# Side-chain substitutions in a minibinder for an HD domain protein

The site on this bacterial HD domain-containing protein poses a problem of mixed chemistry. Nonpolar side chains on its helices and loops lie beside charged and hydroxyl-bearing ones, so a binder must cover the former without stranding the latter. The starting design is a helical minibinder of 63 residues.

Target sequence: MSSGLSQRFEDALTFTARLHATQTRKGTEIPYIAHLLAVASLVITHGGDQDEAIAGLFHDTIEDQGGRPTWEMIRAQFGERVAAIIDGCTDTDVQLKPPWRERKERYLHHLRAASPSVKLVAAAVCEV

Starting binder sequence: MSEEFIKALAKALRILKKYEDMSPGEELERLADFATELIRAGSPEKAEKMIKEFEKELERRRQ

All structures and binding effects here are model predictions, and experiments might show something different. Each substitution is made in the binder, on the running best.

## Trial 1: L to W at position 28, I to F at position 39

In the binder's second helix, L28 sits against target L5, F9, A40 and S41, and I39 against target P31. Introducing both aromatics sharply lowers predicted affinity. No reliable pose emerges. Either ring may be too bulky for its place.

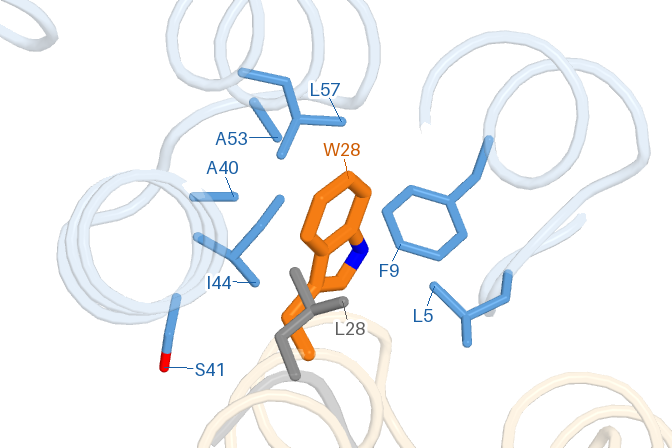
L to W at position 28 near target L5, F9, A40 and S41, with the old side chain gray, the new one orange and target residues blue. Dashes in these pictures mark polar contacts in a single prediction; the text follows the consensus of the predictions, so the two can differ.

## Trial 2: G to R at position 25, A to S at position 32

Also in the second helix, G25 hydrogen-bonds through its backbone to target S41, while A32 meets target L37. On a quick pass, the pair seems to hurt predicted binding badly. The model cannot place the binder with confidence. Arginine may crowd the close backbone approach, though it is not tested alone.

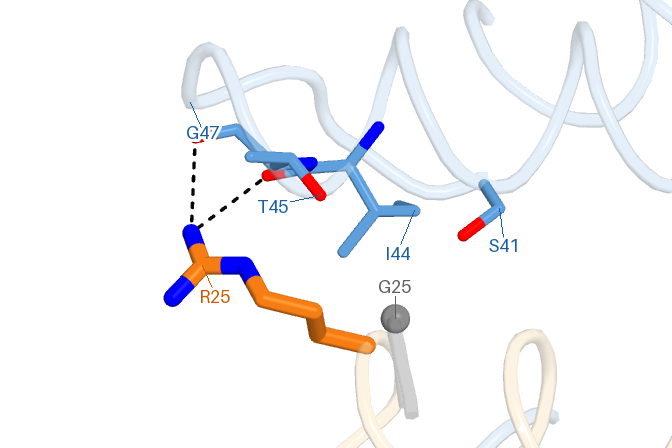
G to R at position 25, beside target S41, I44 and T45.

## Trial 3: R to K at position 14, P to D at position 24

R14, in the first helix, forms a salt bridge with target E10, and P24 rests on target L5. With lysine and aspartate in place, the target is predicted to be engaged far worse than by the running best. No dependable pose results. Lysine may bridge less well, or aspartate's charge may be unwelcome beside leucine.

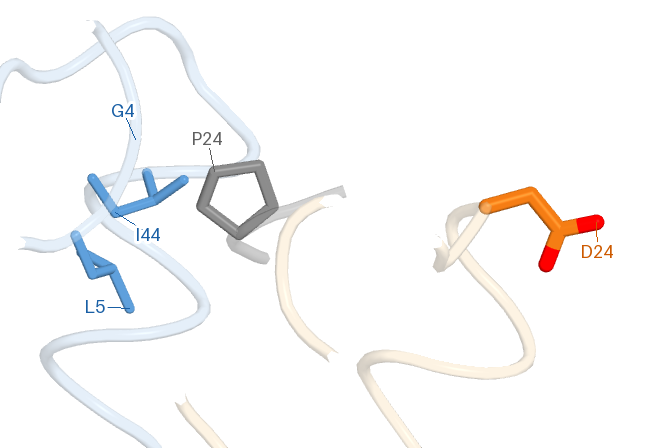
P to D at position 24, overlaid on the earlier design's pose, with target G4, L5 and I44.

## Trial 4: F to K at position 5

The first helix's F5 lies against target I33. Carrying lysine there, the modelled complex appears more stable, and this becomes the running best. K5 makes no lasting target contact, while binder K17 now leans on target L5. Removing the ring may let the helix settle differently.

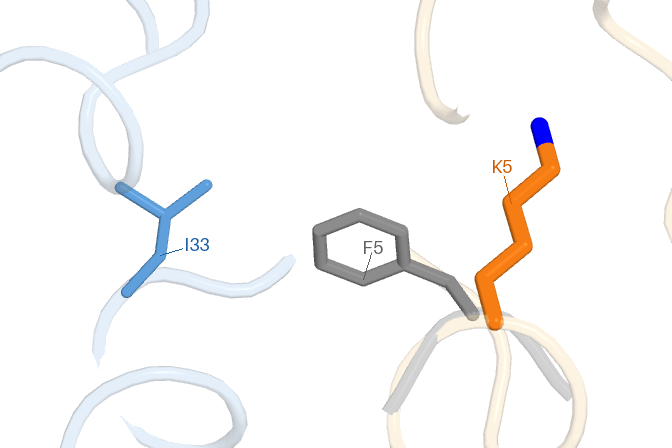
F to K at position 5, near target I33.

## Trial 5: A to V at position 10, E to R at position 29

Binder A10 rests on target E10, and binder E29 grazes target S41. Introducing valine and arginine raises predicted affinity, and both are carried forward.

V10 only brushes target E10, L13 and T14, and R29 still grazes S41. Elsewhere, binder L9 reaches target I33 and binder K17 forms a salt bridge with target E10, which binder L13 leaves. The benefit may be indirect.

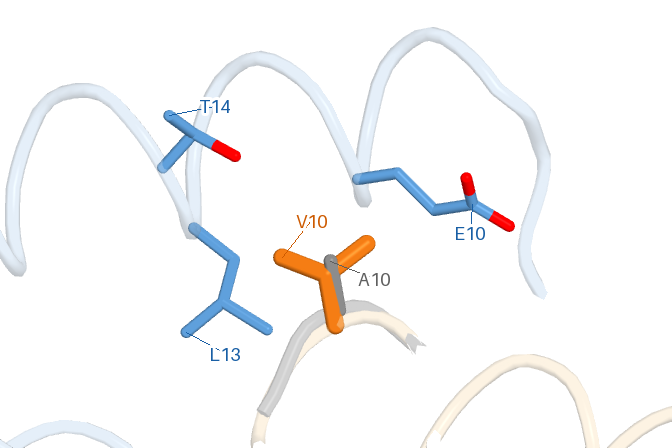
A to V at position 10, with target E10, L13 and T14.

## Trial 6: L to Q at position 9, R to L at position 29

Binder L9 nestles against target L13 and I33, whereas R29 skims target S41. At first pass, this pair seems very harmful to predicted binding. No convincing pose is found. A polar amide in a hydrophobic patch is the likelier cause, though unproven.

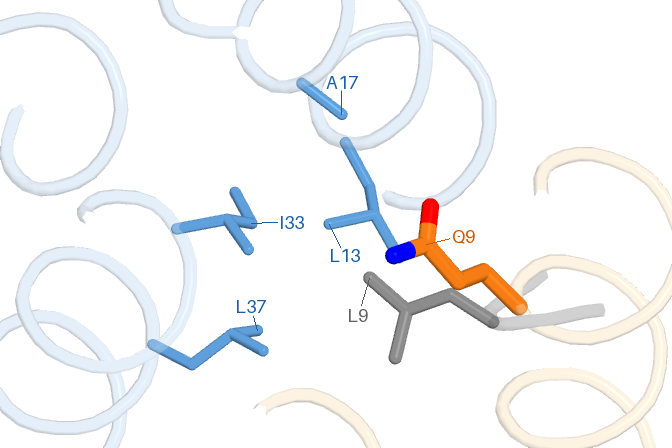
L to Q at position 9, overlaid on the earlier design's pose, with target L13, I33 and L37.

## Trial 7: G to L at position 25

G25 supplies the backbone hydrogen bond to target S41. With leucine in place, the target is predicted to be engaged far worse than by the running best.

L25 presses on S41 without that bond, and binder K17 loses its hydrogen bond to the backbone of target L5. New packing by binder V10 and L13 does not compensate. Together with the arginine variant, this suggests there is little room for a side chain.

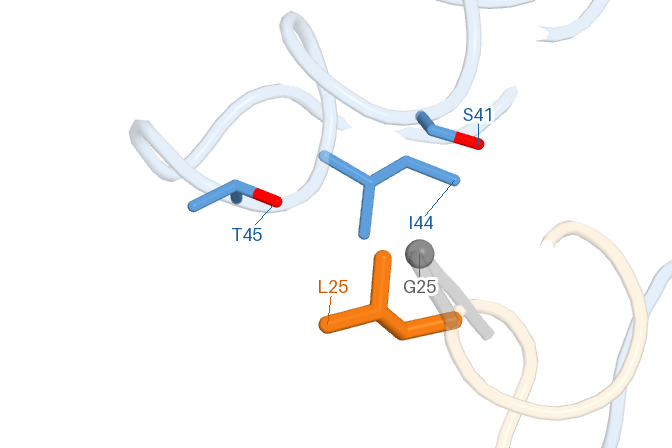
G to L at position 25, beside target S41, I44 and T45.

## Trial 8: E to I at position 27, I to G at position 39

In the second helix, E27 grazes target L5 and I39 sits on target P31. Carrying isoleucine and glycine, the modelled complex appears more stable, making this the running best.

I27 packs against L5, G39 scarcely reaches P31, and binder T36 gains target I30. Binder I6 and L9 lose target T14 and L13, respectively. Either nonpolar cover for L5 or reduced bulk near P31 could explain the gain.

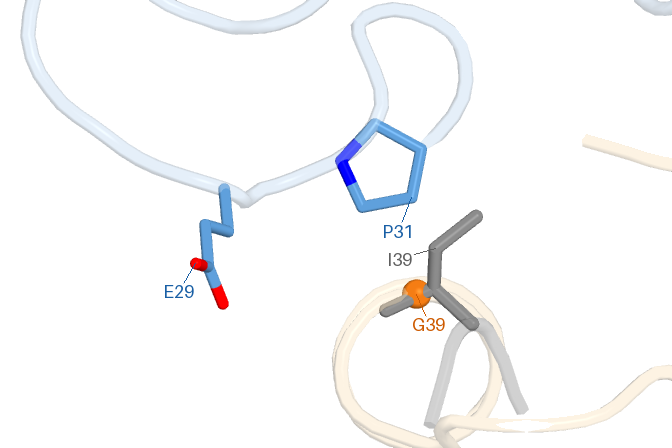
I to G at position 39, near target E29 and P31.

## Trial 9: P to Q at position 24, A to V at position 32

P24 now contacts target L5 and I44, and A32 contacts target A34 and L37. Introducing glutamine and valine keeps predicted affinity about level, so the running best stands.

Q24 adds target G4 and a hydrogen bond to target Q50, while V32 meets target L37 and A38. Binder G25 loses its bond to target S41, so gains and losses may cancel.

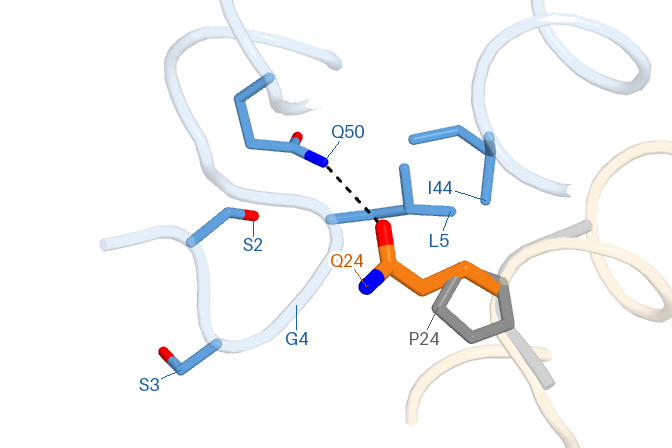
P to Q at position 24, with target G4, L5, I44 and Q50.

## Trial 10: P to A at position 24, F to L at position 54

P24 touches target L5 and I44, while F54, in the third helix, has no lasting target contact. A quick pass suggests the pair helps predicted binding, and both are carried forward.

A24 retains only L5, L54 remains off the interface, and binder L9 regains target L13. These contacts do not clearly explain the improvement.

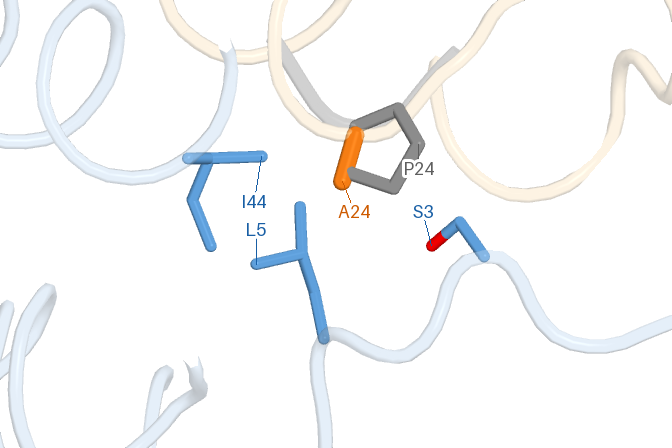
P to A at position 24, near target S3, L5 and I44.

## Trial 11: V to A at position 10, L to A at position 28

V10 brushes target E10, L13 and T14, and L28 lies against target L5, F9, A40 and S41. With both alanines in place, the target is predicted to be engaged about as well as by the running best, which stays.

A28 keeps only S41. Binder A10 rests on target E10 and binder I6 regains target T14, but binder K17 loses its salt bridge. Leucine's broad contact seems dispensable, at least in this pairing.

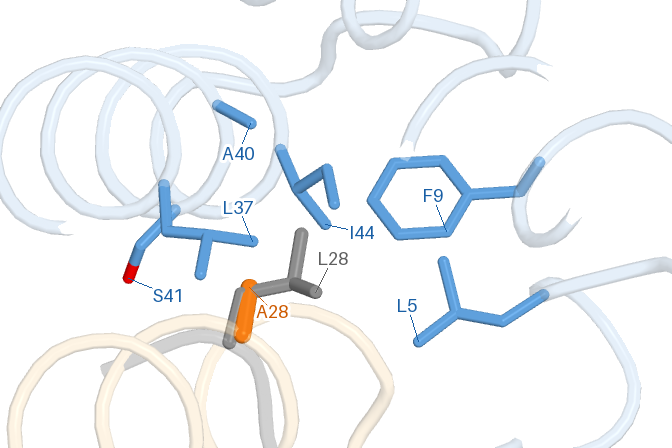
L to A at position 28, with target L5, F9, A40 and S41.

## Trial 12: L to E at position 31

The second helix's L31 leans on target L37. Carrying glutamate there, the modelled complex appears far less stable than the running best. It has no trustworthy pose, probably because burying a carboxylate against leucine strips away water without supplying a polar partner.

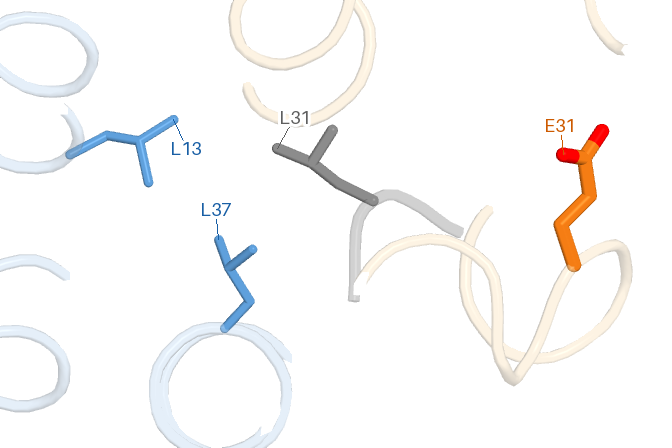
L to E at position 31, overlaid on the earlier design's pose, with target L13 and L37.

## Trial 13: L to M at position 31, A to L at position 35

L31 contacts target L37, and A35, a helical turn along, contacts target A34. Introducing methionine and leucine lowers predicted affinity.

M31 only skims target L13 and L37, L35 stays on A34, and binder L9 loses target I33 and L37. Either substitution could be loosening this hydrophobic cluster.

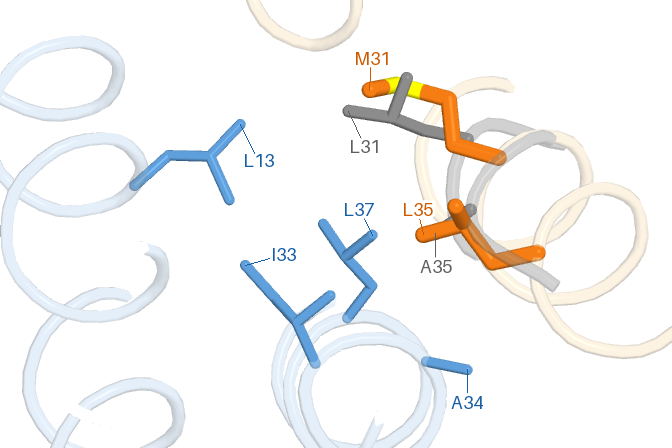
A to L at position 35 and L to M at position 31, with target L13, I33, A34 and L37.

## Trial 14: A to K at position 35, G to A at position 39

A35 sits on target A34, and G39 grazes target P31. On a quick pass, lysine and alanine seem to hurt predicted binding severely. The binder finds no reliable placement. A long, charged side chain may suit this nonpolar spot poorly, although the added methyl at 39 could contribute.

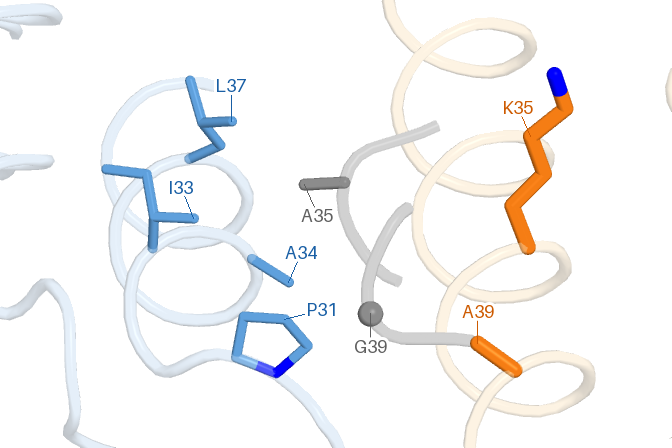
A to K at position 35 and G to A at position 39, overlaid on the earlier design's pose, with target P31, I33 and A34.

## Trial 15: E to L at position 20, A to S at position 32

E20, in a binder loop, brushes target M1, while A32 meets target L37 and A38. With leucine and serine in place, the target is predicted to be engaged about as well as by the running best, which is retained.

L20 makes no lasting contact. S32 keeps both neighbours and hydrogen-bonds to the backbone of target A34. Its tolerance here points to arginine as the likelier problem in trial 2.

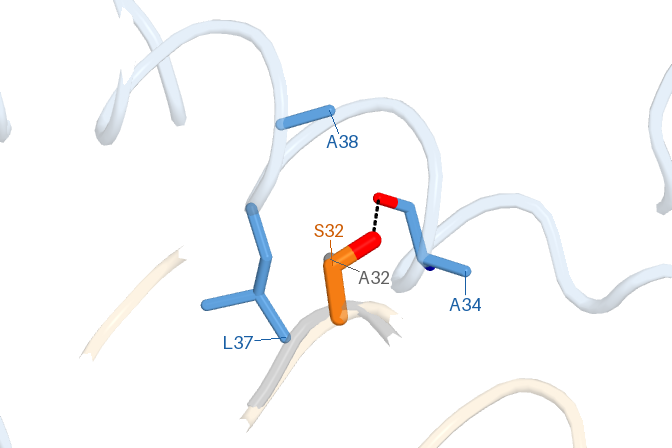
A to S at position 32, with target A34, L37 and A38.

## Trial 16: A to L at position 35, T to F at position 36

A35 rests on target A34 and T36 on target I30. Carrying leucine and phenylalanine, the modelled complex appears far less stable than the running best.

Both contacts persist and F36 also reaches A34, but binder L9 again loses target I33. The added bulk may wedge the surfaces apart.

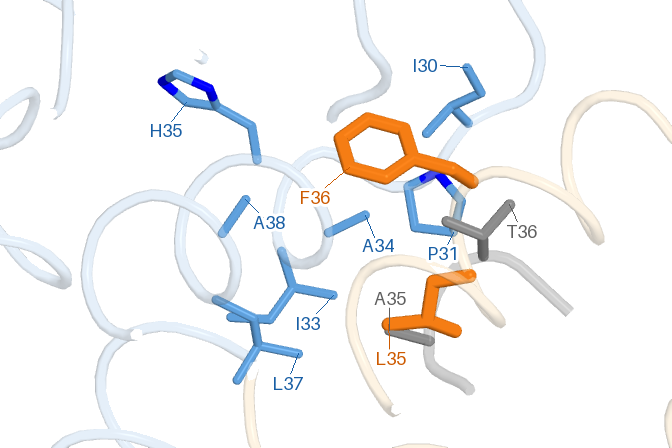
A to L at position 35 and T to F at position 36, with target I30, I33 and A34.

## Trial 17: M to V at position 1, L to T at position 28

Binder M1 covers target P31 and I33 and shares a backbone hydrogen bond with target A21. L28 contacts target L5, F9, A40 and S41. Introducing valine and threonine greatly lowers predicted affinity.

V1 loses I33, T28 trades L5 and F9 for target L37, and binder K17 loses its salt bridge. Since alanine is tolerated at 28, lost packing there is an insufficient explanation. Threonine's polarity or branching, or the shorter residue at 1, may be responsible.

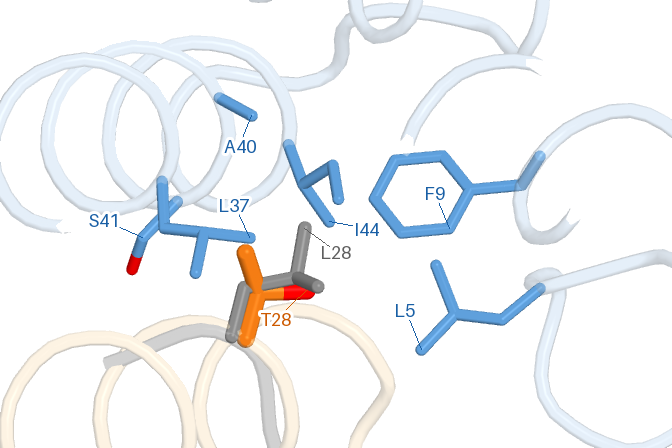
L to T at position 28, with target L5, F9, L37, A40 and S41.

## Trial 18: E to K at position 3, A to V at position 35

The first helix's E3 forms a salt bridge with target R18, and A35 touches target A34. At first pass, the pair seems to hurt predicted binding.

K3 has no lasting contact. V35 adds target P31 and I33, but binder L9 loses target L37 and binder L13 loses target F9. Charge reversal and crowding are both plausible causes.

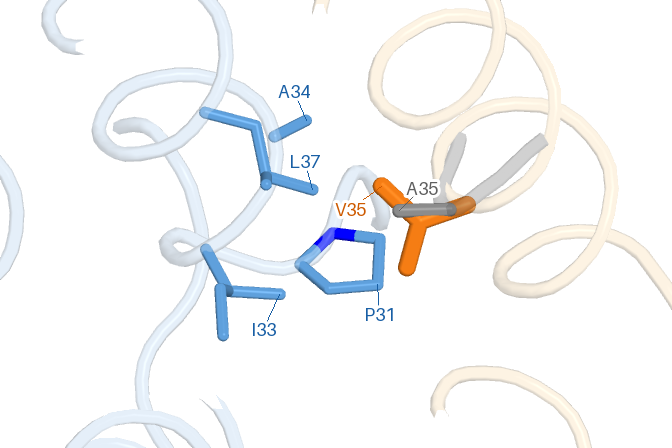
A to V at position 35, with target P31, I33 and A34.

## Trial 19: A to P at position 24, I to Q at position 27

A24 and I27 both lie against target L5. With proline and glutamine in place, the target is predicted to be engaged about as well as by the running best, which stays. P24 holds the contact, while Q27 only brushes L5. Neither alanine nor isoleucine therefore seems essential to the earlier gains.

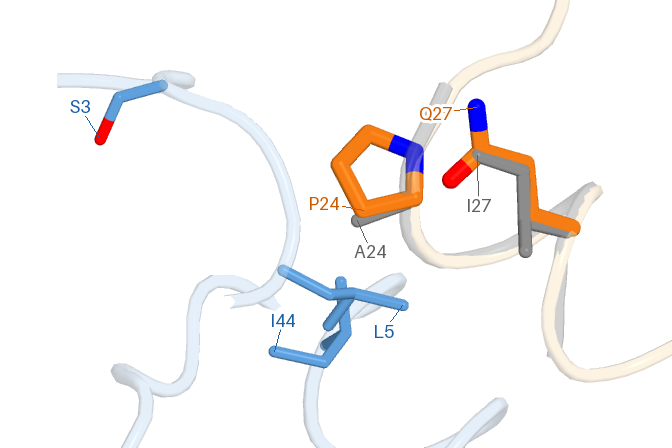
A to P at position 24 and I to Q at position 27, with target S3, L5 and I44.

## The resulting design

The best design overall comes from trial 10. It carries K5, V10, A24, I27, R29, G39 and L54, has a confidently modelled interface, and is predicted to bind far better than the start.

Final binder sequence: MSEEKIKALVKALRILKKYEDMSAGEILRRLADFATELGRAGSPEKAEKMIKELEKELERRRQ

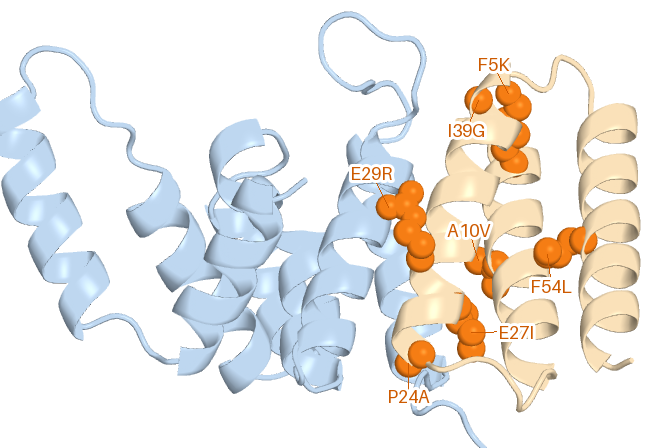
The whole final complex, with the target pale blue, the binder pale orange and side chains that differ from the start as orange spheres.

## What this target wants from a binder

The predictions favor a close-fitting nonpolar centre, with binder L9 against target L13, I33 and L37, binder L31 against target L37, and binder M1 over target P31 and I33. Around it, they favor keeping complementary charges: binder E3 opposite target R18, and binder R14 and K17 opposite target E10.

Small residues are favored where the second helix approaches the target: glycine at 25 for the backbone bond to target S41, and alanine at 35 against target A34. Position 28 accepts leucine or alanine, while 24, 27 and 32 allow some variety. Lysine is favored over phenylalanine at 5.

The clearest things to avoid, each tested alone, are a bulky side chain at 25 and a negative charge at 31. Paired substitutions also argue against a polar residue at 9, enlargement at 35, and tryptophan or threonine at 28, with less certainty about the cause.